Side-chain substitutions in a minibinder against rice aldehyde oxidase 3

The starting design is a 63-residue minibinder that sets three strands and a helix against the FAD-binding PCMH-type domain of probable aldehyde oxidase 3 from Oryza sativa subsp. japonica.

Target sequence: VVVTGDGWFHPKSVEEFHRLFDSNLFDERSVKIVASNTGSGVYKDQDLHDKYINISQIPELSAINRSSKGVEIGAVVSISQAIDILSDGGAVFRKIADHLSKVASPFVRNTATIGGNIIMAQRLSFSSDIATVLLAAGSTVTIQVAAKRMCITLEEFLKQPPCDSRTLLVSISIPDWGSDDGITFQTFRAAPR

Starting design: SEGWIHIARRQKDDGTAWIANLVTDDGSLQLYISFDEDDDDDDDDDVIRRLIELFEQILDEAD

Here is the predicted structure of the unmutated complex.
């Protein structure tokens, strides 16, 4: 779908997203990428932006794929939905979901996306508790820059400088640790002393 | 503060990958350790015990 006249762009595919940057409609340094299911509310920001690109209508970014390798969660999936998906999985995924439920408030879980949290963690150099849990789970991310799609570890992604507006975080993949000997995941409660 | 320690071990073609995190309940302290081992003699339980001890030591010192 199509550019609106209200300073917001709503691409309906990754290809439409890329075409926006070829269009001369904005300065890419003054555009903000947002993911919102709640509609047209004004997003407060410390920086002034001329244009906004809402990626929440790109179906691929909302996709959830389960496979023998694990669970791939689209970047605009809410943290609450991600928790629900993981809770319906094996024991390791349920432990991840339990911890995610503890670190994010109900409001954040219902309004923030898993991809947005990871982008913020990159920008703030690892302050995100969500990103830390995903690191412990051995997660990878799929990103796309122009026509090139890459899959890298979450650790490598977080070490990179903050993404520019042309970089699209597509999904986060959490491997299935299974019950077998070569893959283990364990969670422990920790206290001082 | 109390928190969670997450430890993952994954077999790789050329060794073993370990990833461990500590996150306090209020988010005031967040740490991770990532390392690879190419030594297959190590007892997984001993590695895990050492990681837990390290993280709990760090929690003690943060108080």

All structures and changes in binding described here are computational predictions, unconfirmed by measurement.

The binder's first strand pairs with the target through backbone hydrogen bonds, which run from binder G3, I5, I7, R9 and Q11 to target A190, F188, Q186, T184 and G182, respectively. The second strand meets target A136, the third reaches target F126 and E155, and the helix lies along target F188 to R193. Each candidate is made from, and compared with, the best design so far, called the incumbent.

1. The first candidate carries I52W, replacing a helix isoleucine that rests against target F188. Predicted binding holds about steady, and the starting design remains the incumbent. The tryptophan only grazes target F188 and R189, while binder I5 gains contact with F188. The larger ring apparently finds little extra surface to cover.

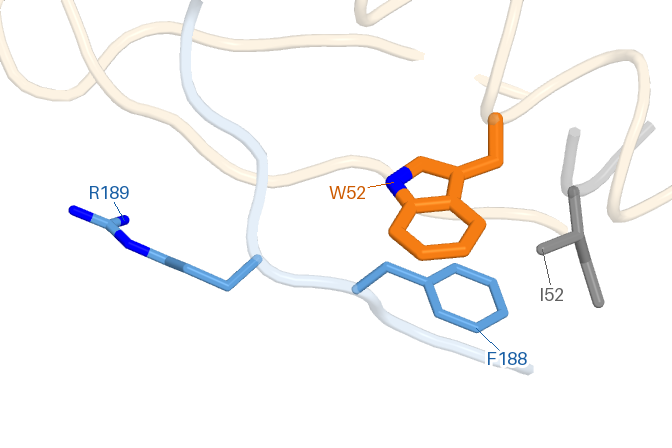
I52W beside target F188 and R189, with the old side chain in gray, the new in orange and target residues in blue. Dashes in these pictures mark polar contacts in a single prediction; the description keeps to bonds found in a majority of the models.

2. R10Y replaces a first-strand arginine that lies against target W177. The substitution greatly weakens predicted binding and is discarded. No reliable bound arrangement emerges, so new contacts cannot be assigned. A rigid tyrosine may be unable to follow the surface that the flexible, charged arginine covers.

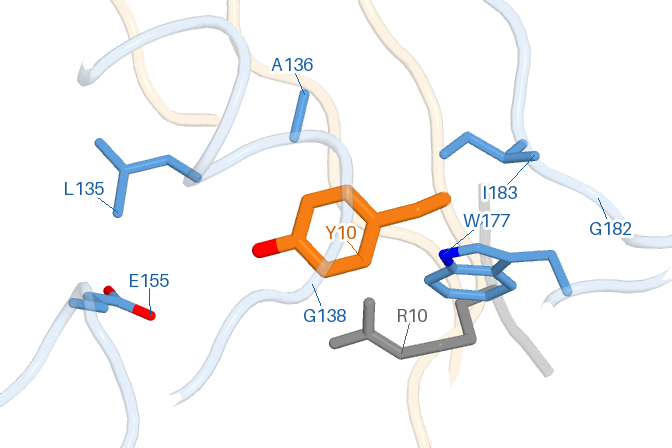
R10Y among target residues including A136, E155 and W177.

3. S34M alters a third-strand serine that only brushes target E155. The prediction is an improvement on the incumbent, and the substitution is carried forward. Methionine settles against target L135 and E155, although binder D60 loses its packing against target R193. The longer, nonpolar side chain probably covers hydrophobic surface beyond serine's reach.

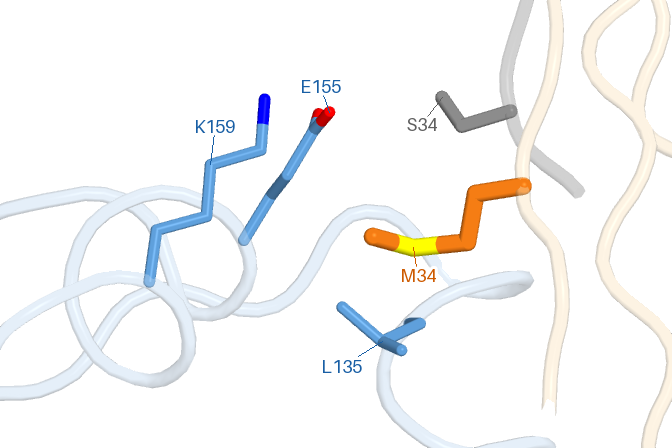
S34M with target L135, E155 and K159.

4. The next candidate has R9Y, at a first-strand position whose backbone pairs with that of target T184. Modelled binding drops sharply, and arginine stays. The binder cannot be placed with confidence. Tyrosine could in principle make the same backbone bond, so that contact does not explain the loss.

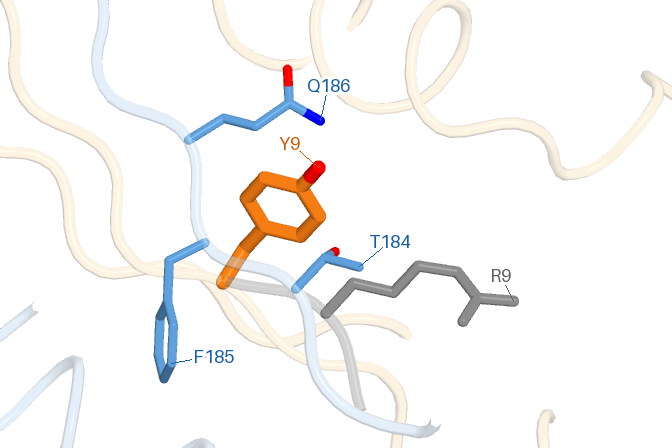
R9Y laid onto the earlier design's pose, beside target T184, F185 and Q186.

5. G3N adds a side chain to a first-strand glycine whose backbone hydrogen-bonds to target R189 and A190. It severely weakens computed binding and is not retained. The complex has no dependable geometry. Close strand pairing here may require glycine's small size or conformational freedom.

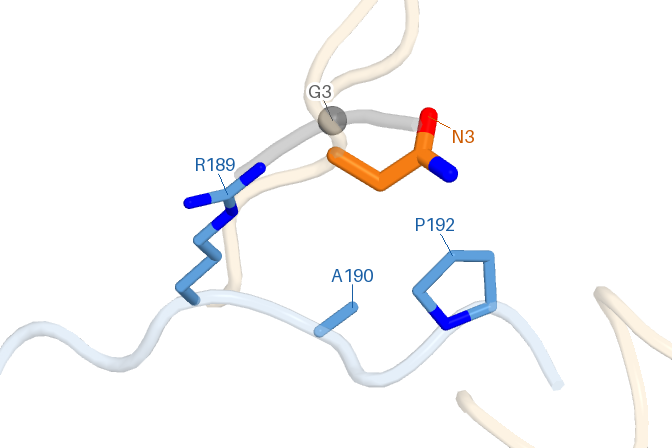
G3N near target R189, A190 and P192.

6. I48M exchanges a helix isoleucine in contact with target F188. Predicted binding shows essentially no change from the incumbent, which stands. Methionine lies against target Q186 instead, and binder D60 regains its packing with target R193. The contacts gained and lost appear to be of similar value.

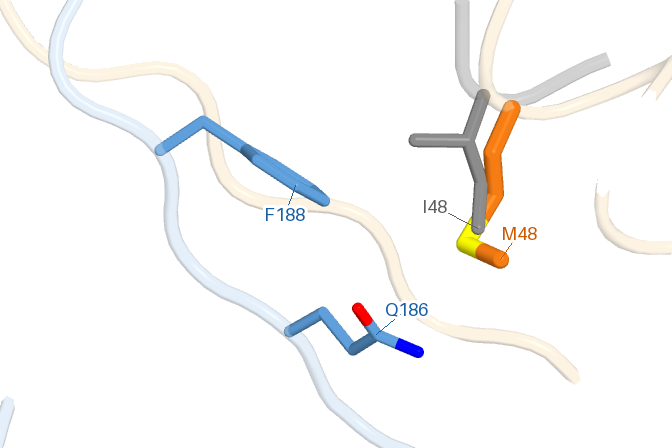
I48M alongside target Q186 and F188.

7. I5Q is tried in the first strand, where isoleucine shares backbone hydrogen bonding with target F188 and touches target A190. Binding falls steeply in the prediction, and the candidate is set aside. No trustworthy pose remains. Glutamine plausibly puts a polar amide where the paired strands favor nonpolar packing.

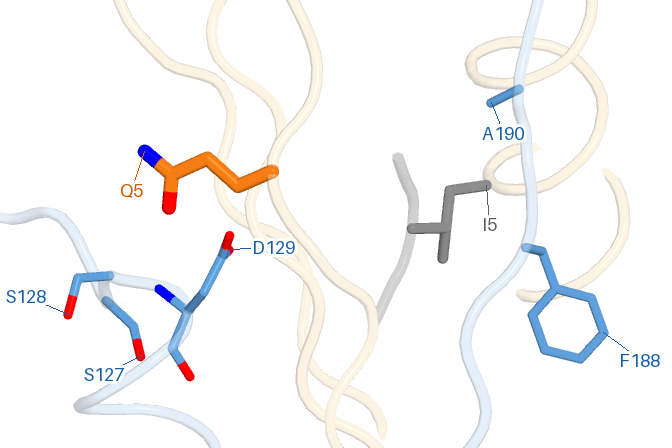
I5Q superimposed on the earlier design's pose, with target residues including D129, F188 and A190.

8. S1N changes the binder's N-terminal loop residue, which makes only glancing contact with target A191 and P192. The substitution greatly weakens modelled binding, so serine is kept. The candidate's position on the target is uncertain, and the faint original contacts do not account for so large an effect.

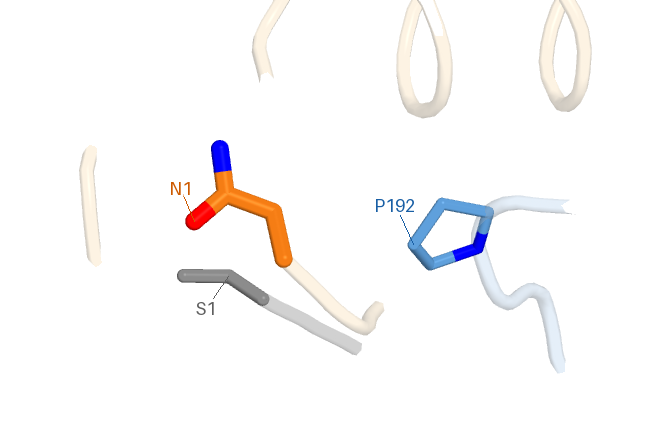
S1N next to target P192.

9. W4M replaces a first-strand tryptophan spread across target T187, F188 and R189. The computed result is about level with the incumbent, and tryptophan stays. Methionine keeps only the R189 contact, which suggests that the ring's wider coverage is dispensable.

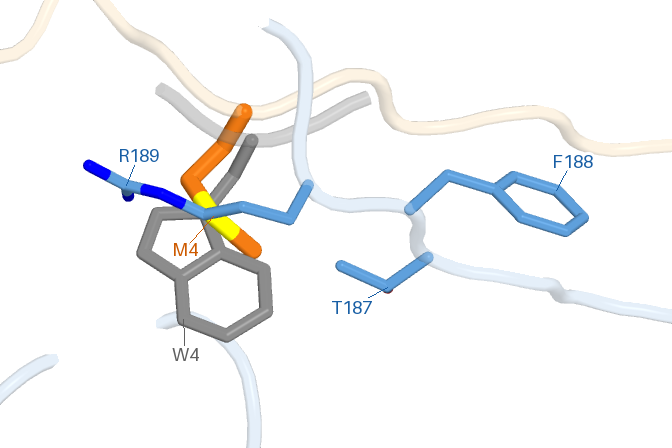
W4M with target T187, F188 and R189.

10. I52M returns to the helix isoleucine that adjoins target F188. Predicted binding holds roughly steady, leaving the incumbent in place. Methionine preserves the F188 contact, and binder N21 gains one with target T132. Since isoleucine, tryptophan and methionine fare alike, this position seems tolerant of different hydrophobic shapes.

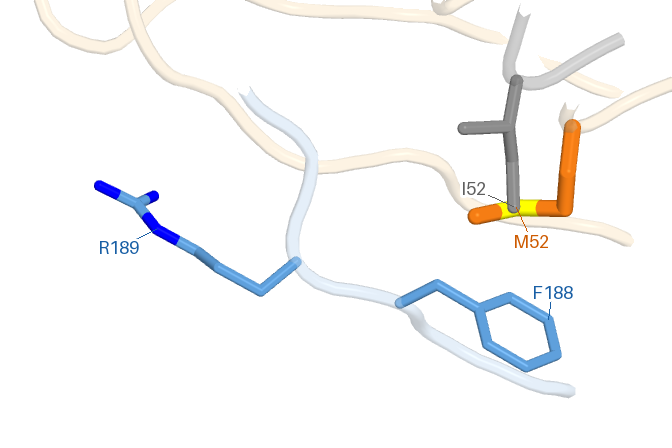
I52M beside target F188 and R189.

11. Y32R replaces a third-strand tyrosine that, in the incumbent, leans on target F126 and S127. It strengthens predicted binding, and S34M+Y32R becomes the incumbent. Arginine lies against target L135 instead, while binder D60 recovers its packing with target R193. The arginine forms no salt bridge, so the gain may come from its aliphatic stem joining binder M34 around L135.

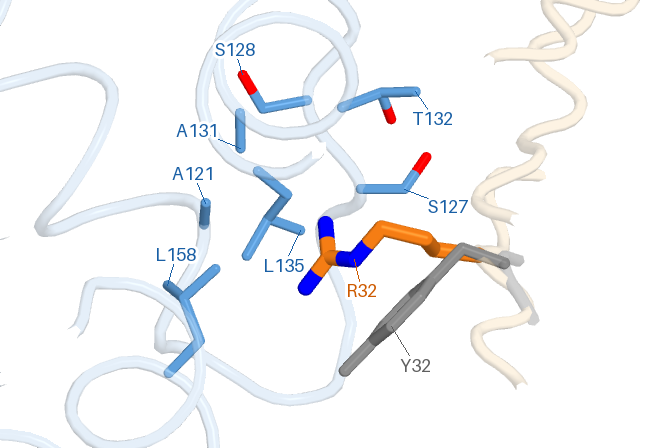
Y32R among target residues including S127, T132 and L135.

12. Q30S shortens a third-strand glutamine that touches target F126 and hydrogen-bonds to the backbone of target S127. The model gives no appreciable change from the incumbent, and glutamine remains. Serine keeps the hydrogen bond but gives up F126, and binder D60 loses its bond to the backbone of target R193. The polar link to S127 may matter more here than side-chain length.

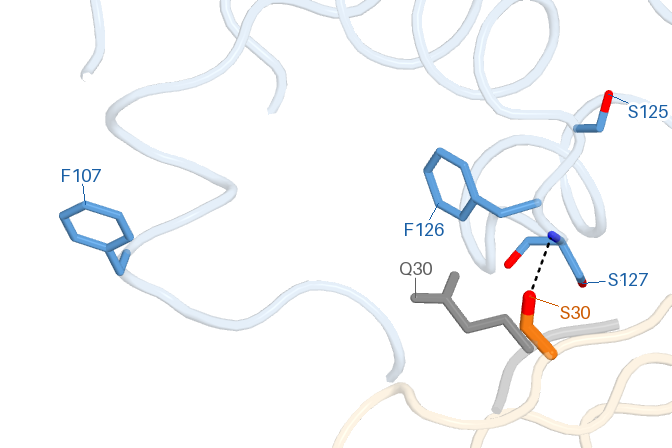
Q30S with target F107, S125, F126 and S127.

13. A17R is tried at a second-strand alanine with no persistent target contact. Modelled binding rises, and the substitution joins the incumbent. Arginine forms a salt bridge with target E155, and binder R32 gains a hydrogen bond to the backbone of target S127. Binder D60 meanwhile loses its contacts with target P192 and R193. The new polar interactions, including a charge pair that alanine cannot make, probably outweigh that loss.

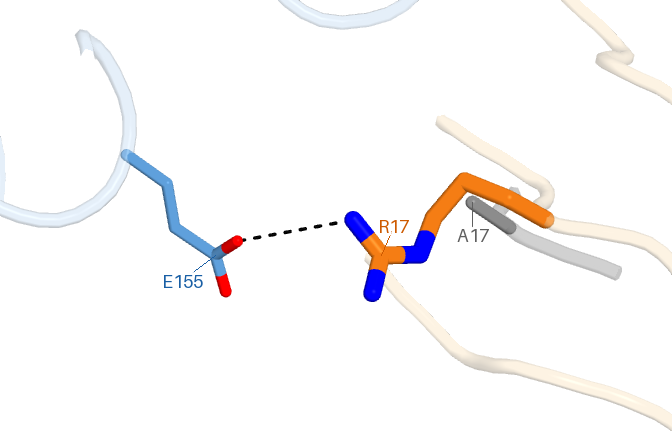
A17R and target E155.

14. E2D shortens an acidic residue in the binder's N-terminal loop that forms a salt bridge with target R189 and touches target A191. It leaves predicted binding essentially unchanged and is not adopted. Aspartate maintains both interactions, and binder D60 again meets target P192. Either acid evidently suffices.

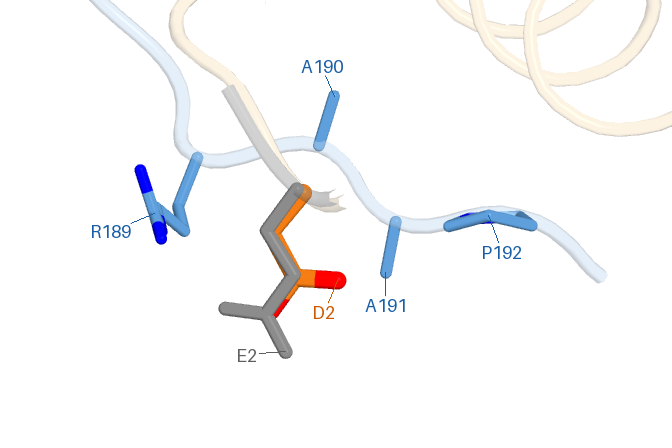
E2D alongside target R189, A190, A191 and P192.

15. I19V trims a second-strand isoleucine seated against the target's helical residues T132, L135 and A136. The candidate is a predicted improvement on the incumbent and takes its place. Valine retains these contacts, and binder R17 now also reaches target A136. The smaller branched side chain may let the sheet fit more snugly against the target helix.

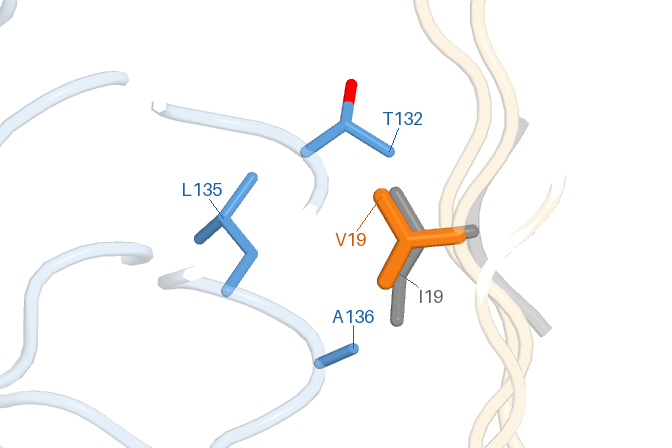
I19V with target T132, L135 and A136.

16. A8Q is tried at a first-strand alanine that sits against target F185. Computed binding drops heavily, and alanine is retained. No credible arrangement of the complex is obtained. The likely difficulty is fitting a long, polar side chain into space suited to a methyl group.

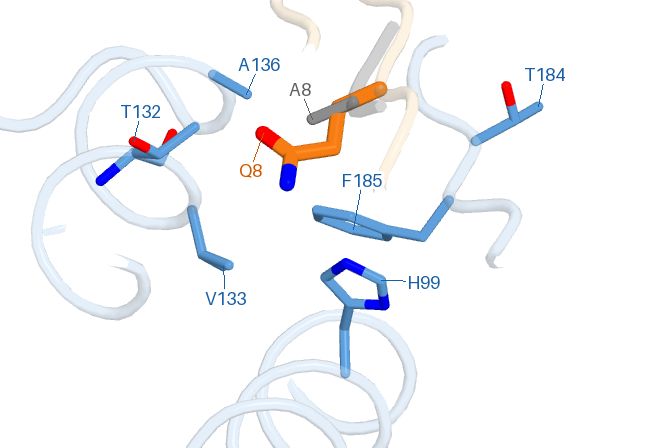
A8Q among target residues including T132, V133, A136 and F185.

17. N21E replaces a second-strand asparagine that rests against target S127 and hydrogen-bonds to target S127, D129 and T132. The prediction is a regression from the incumbent, and asparagine stays. Glutamate touches T132 but loses the hydrogen bonds and brings its negative charge close to D129. Binder H6, R17 and V19 lose packing against target D129, A136 and T132, respectively, although binder R32 gains packing and a hydrogen bond with T132. Charge repulsion and the loss of asparagine's hydrogen-bond donor probably both contribute.

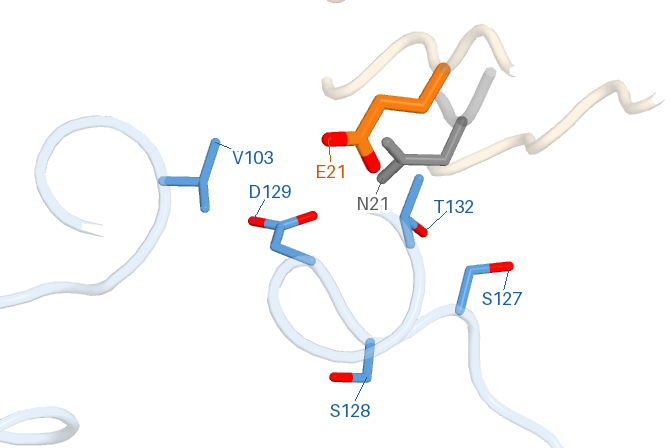
N21E near target residues including S127, D129 and T132.

The best design overall is A17R+I19V+Y32R+S34M. It is predicted to bind far better than the starting design, and its interface is modelled with confidence.

Final design: SEGWIHIARRQKDDGTRWVANLVTDDGSLQLRIMFDEDDDDDDDDDVIRRLIELFEQILDEAD

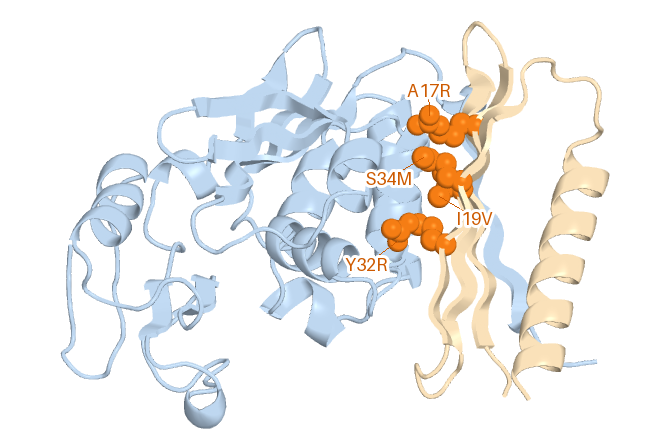
The whole final complex, with the target in pale blue, the binder in pale orange and side chains that differ from the start as orange spheres.

The predictions favor a binder whose first strand pairs with the target's backbone from G182 to A190. Along that strand they favor small residues at binder G3 and A8, a nonpolar residue at I5, and arginine at R9 and R10. The substitutions to avoid are amide side chains at positions 3, 5 and 8, tyrosine at 9 and 10, and, for unexplained reasons, asparagine at position 1.

The predicted gains come from the second and third strands. The surface around target L135 favors a compact hydrophobic residue at binder position 19 and long, flexible side chains at 32 and 34, here arginine and methionine. Target E155 favors a positive partner at binder position 17, whereas near target D129 the neutral, hydrogen-bonding binder N21 is preferred to glutamate. Binder positions 2, 4, 30, 48 and 52 accept the alternatives tried with little change in predicted binding, each of which keeps the residue's acidic, polar or hydrophobic character.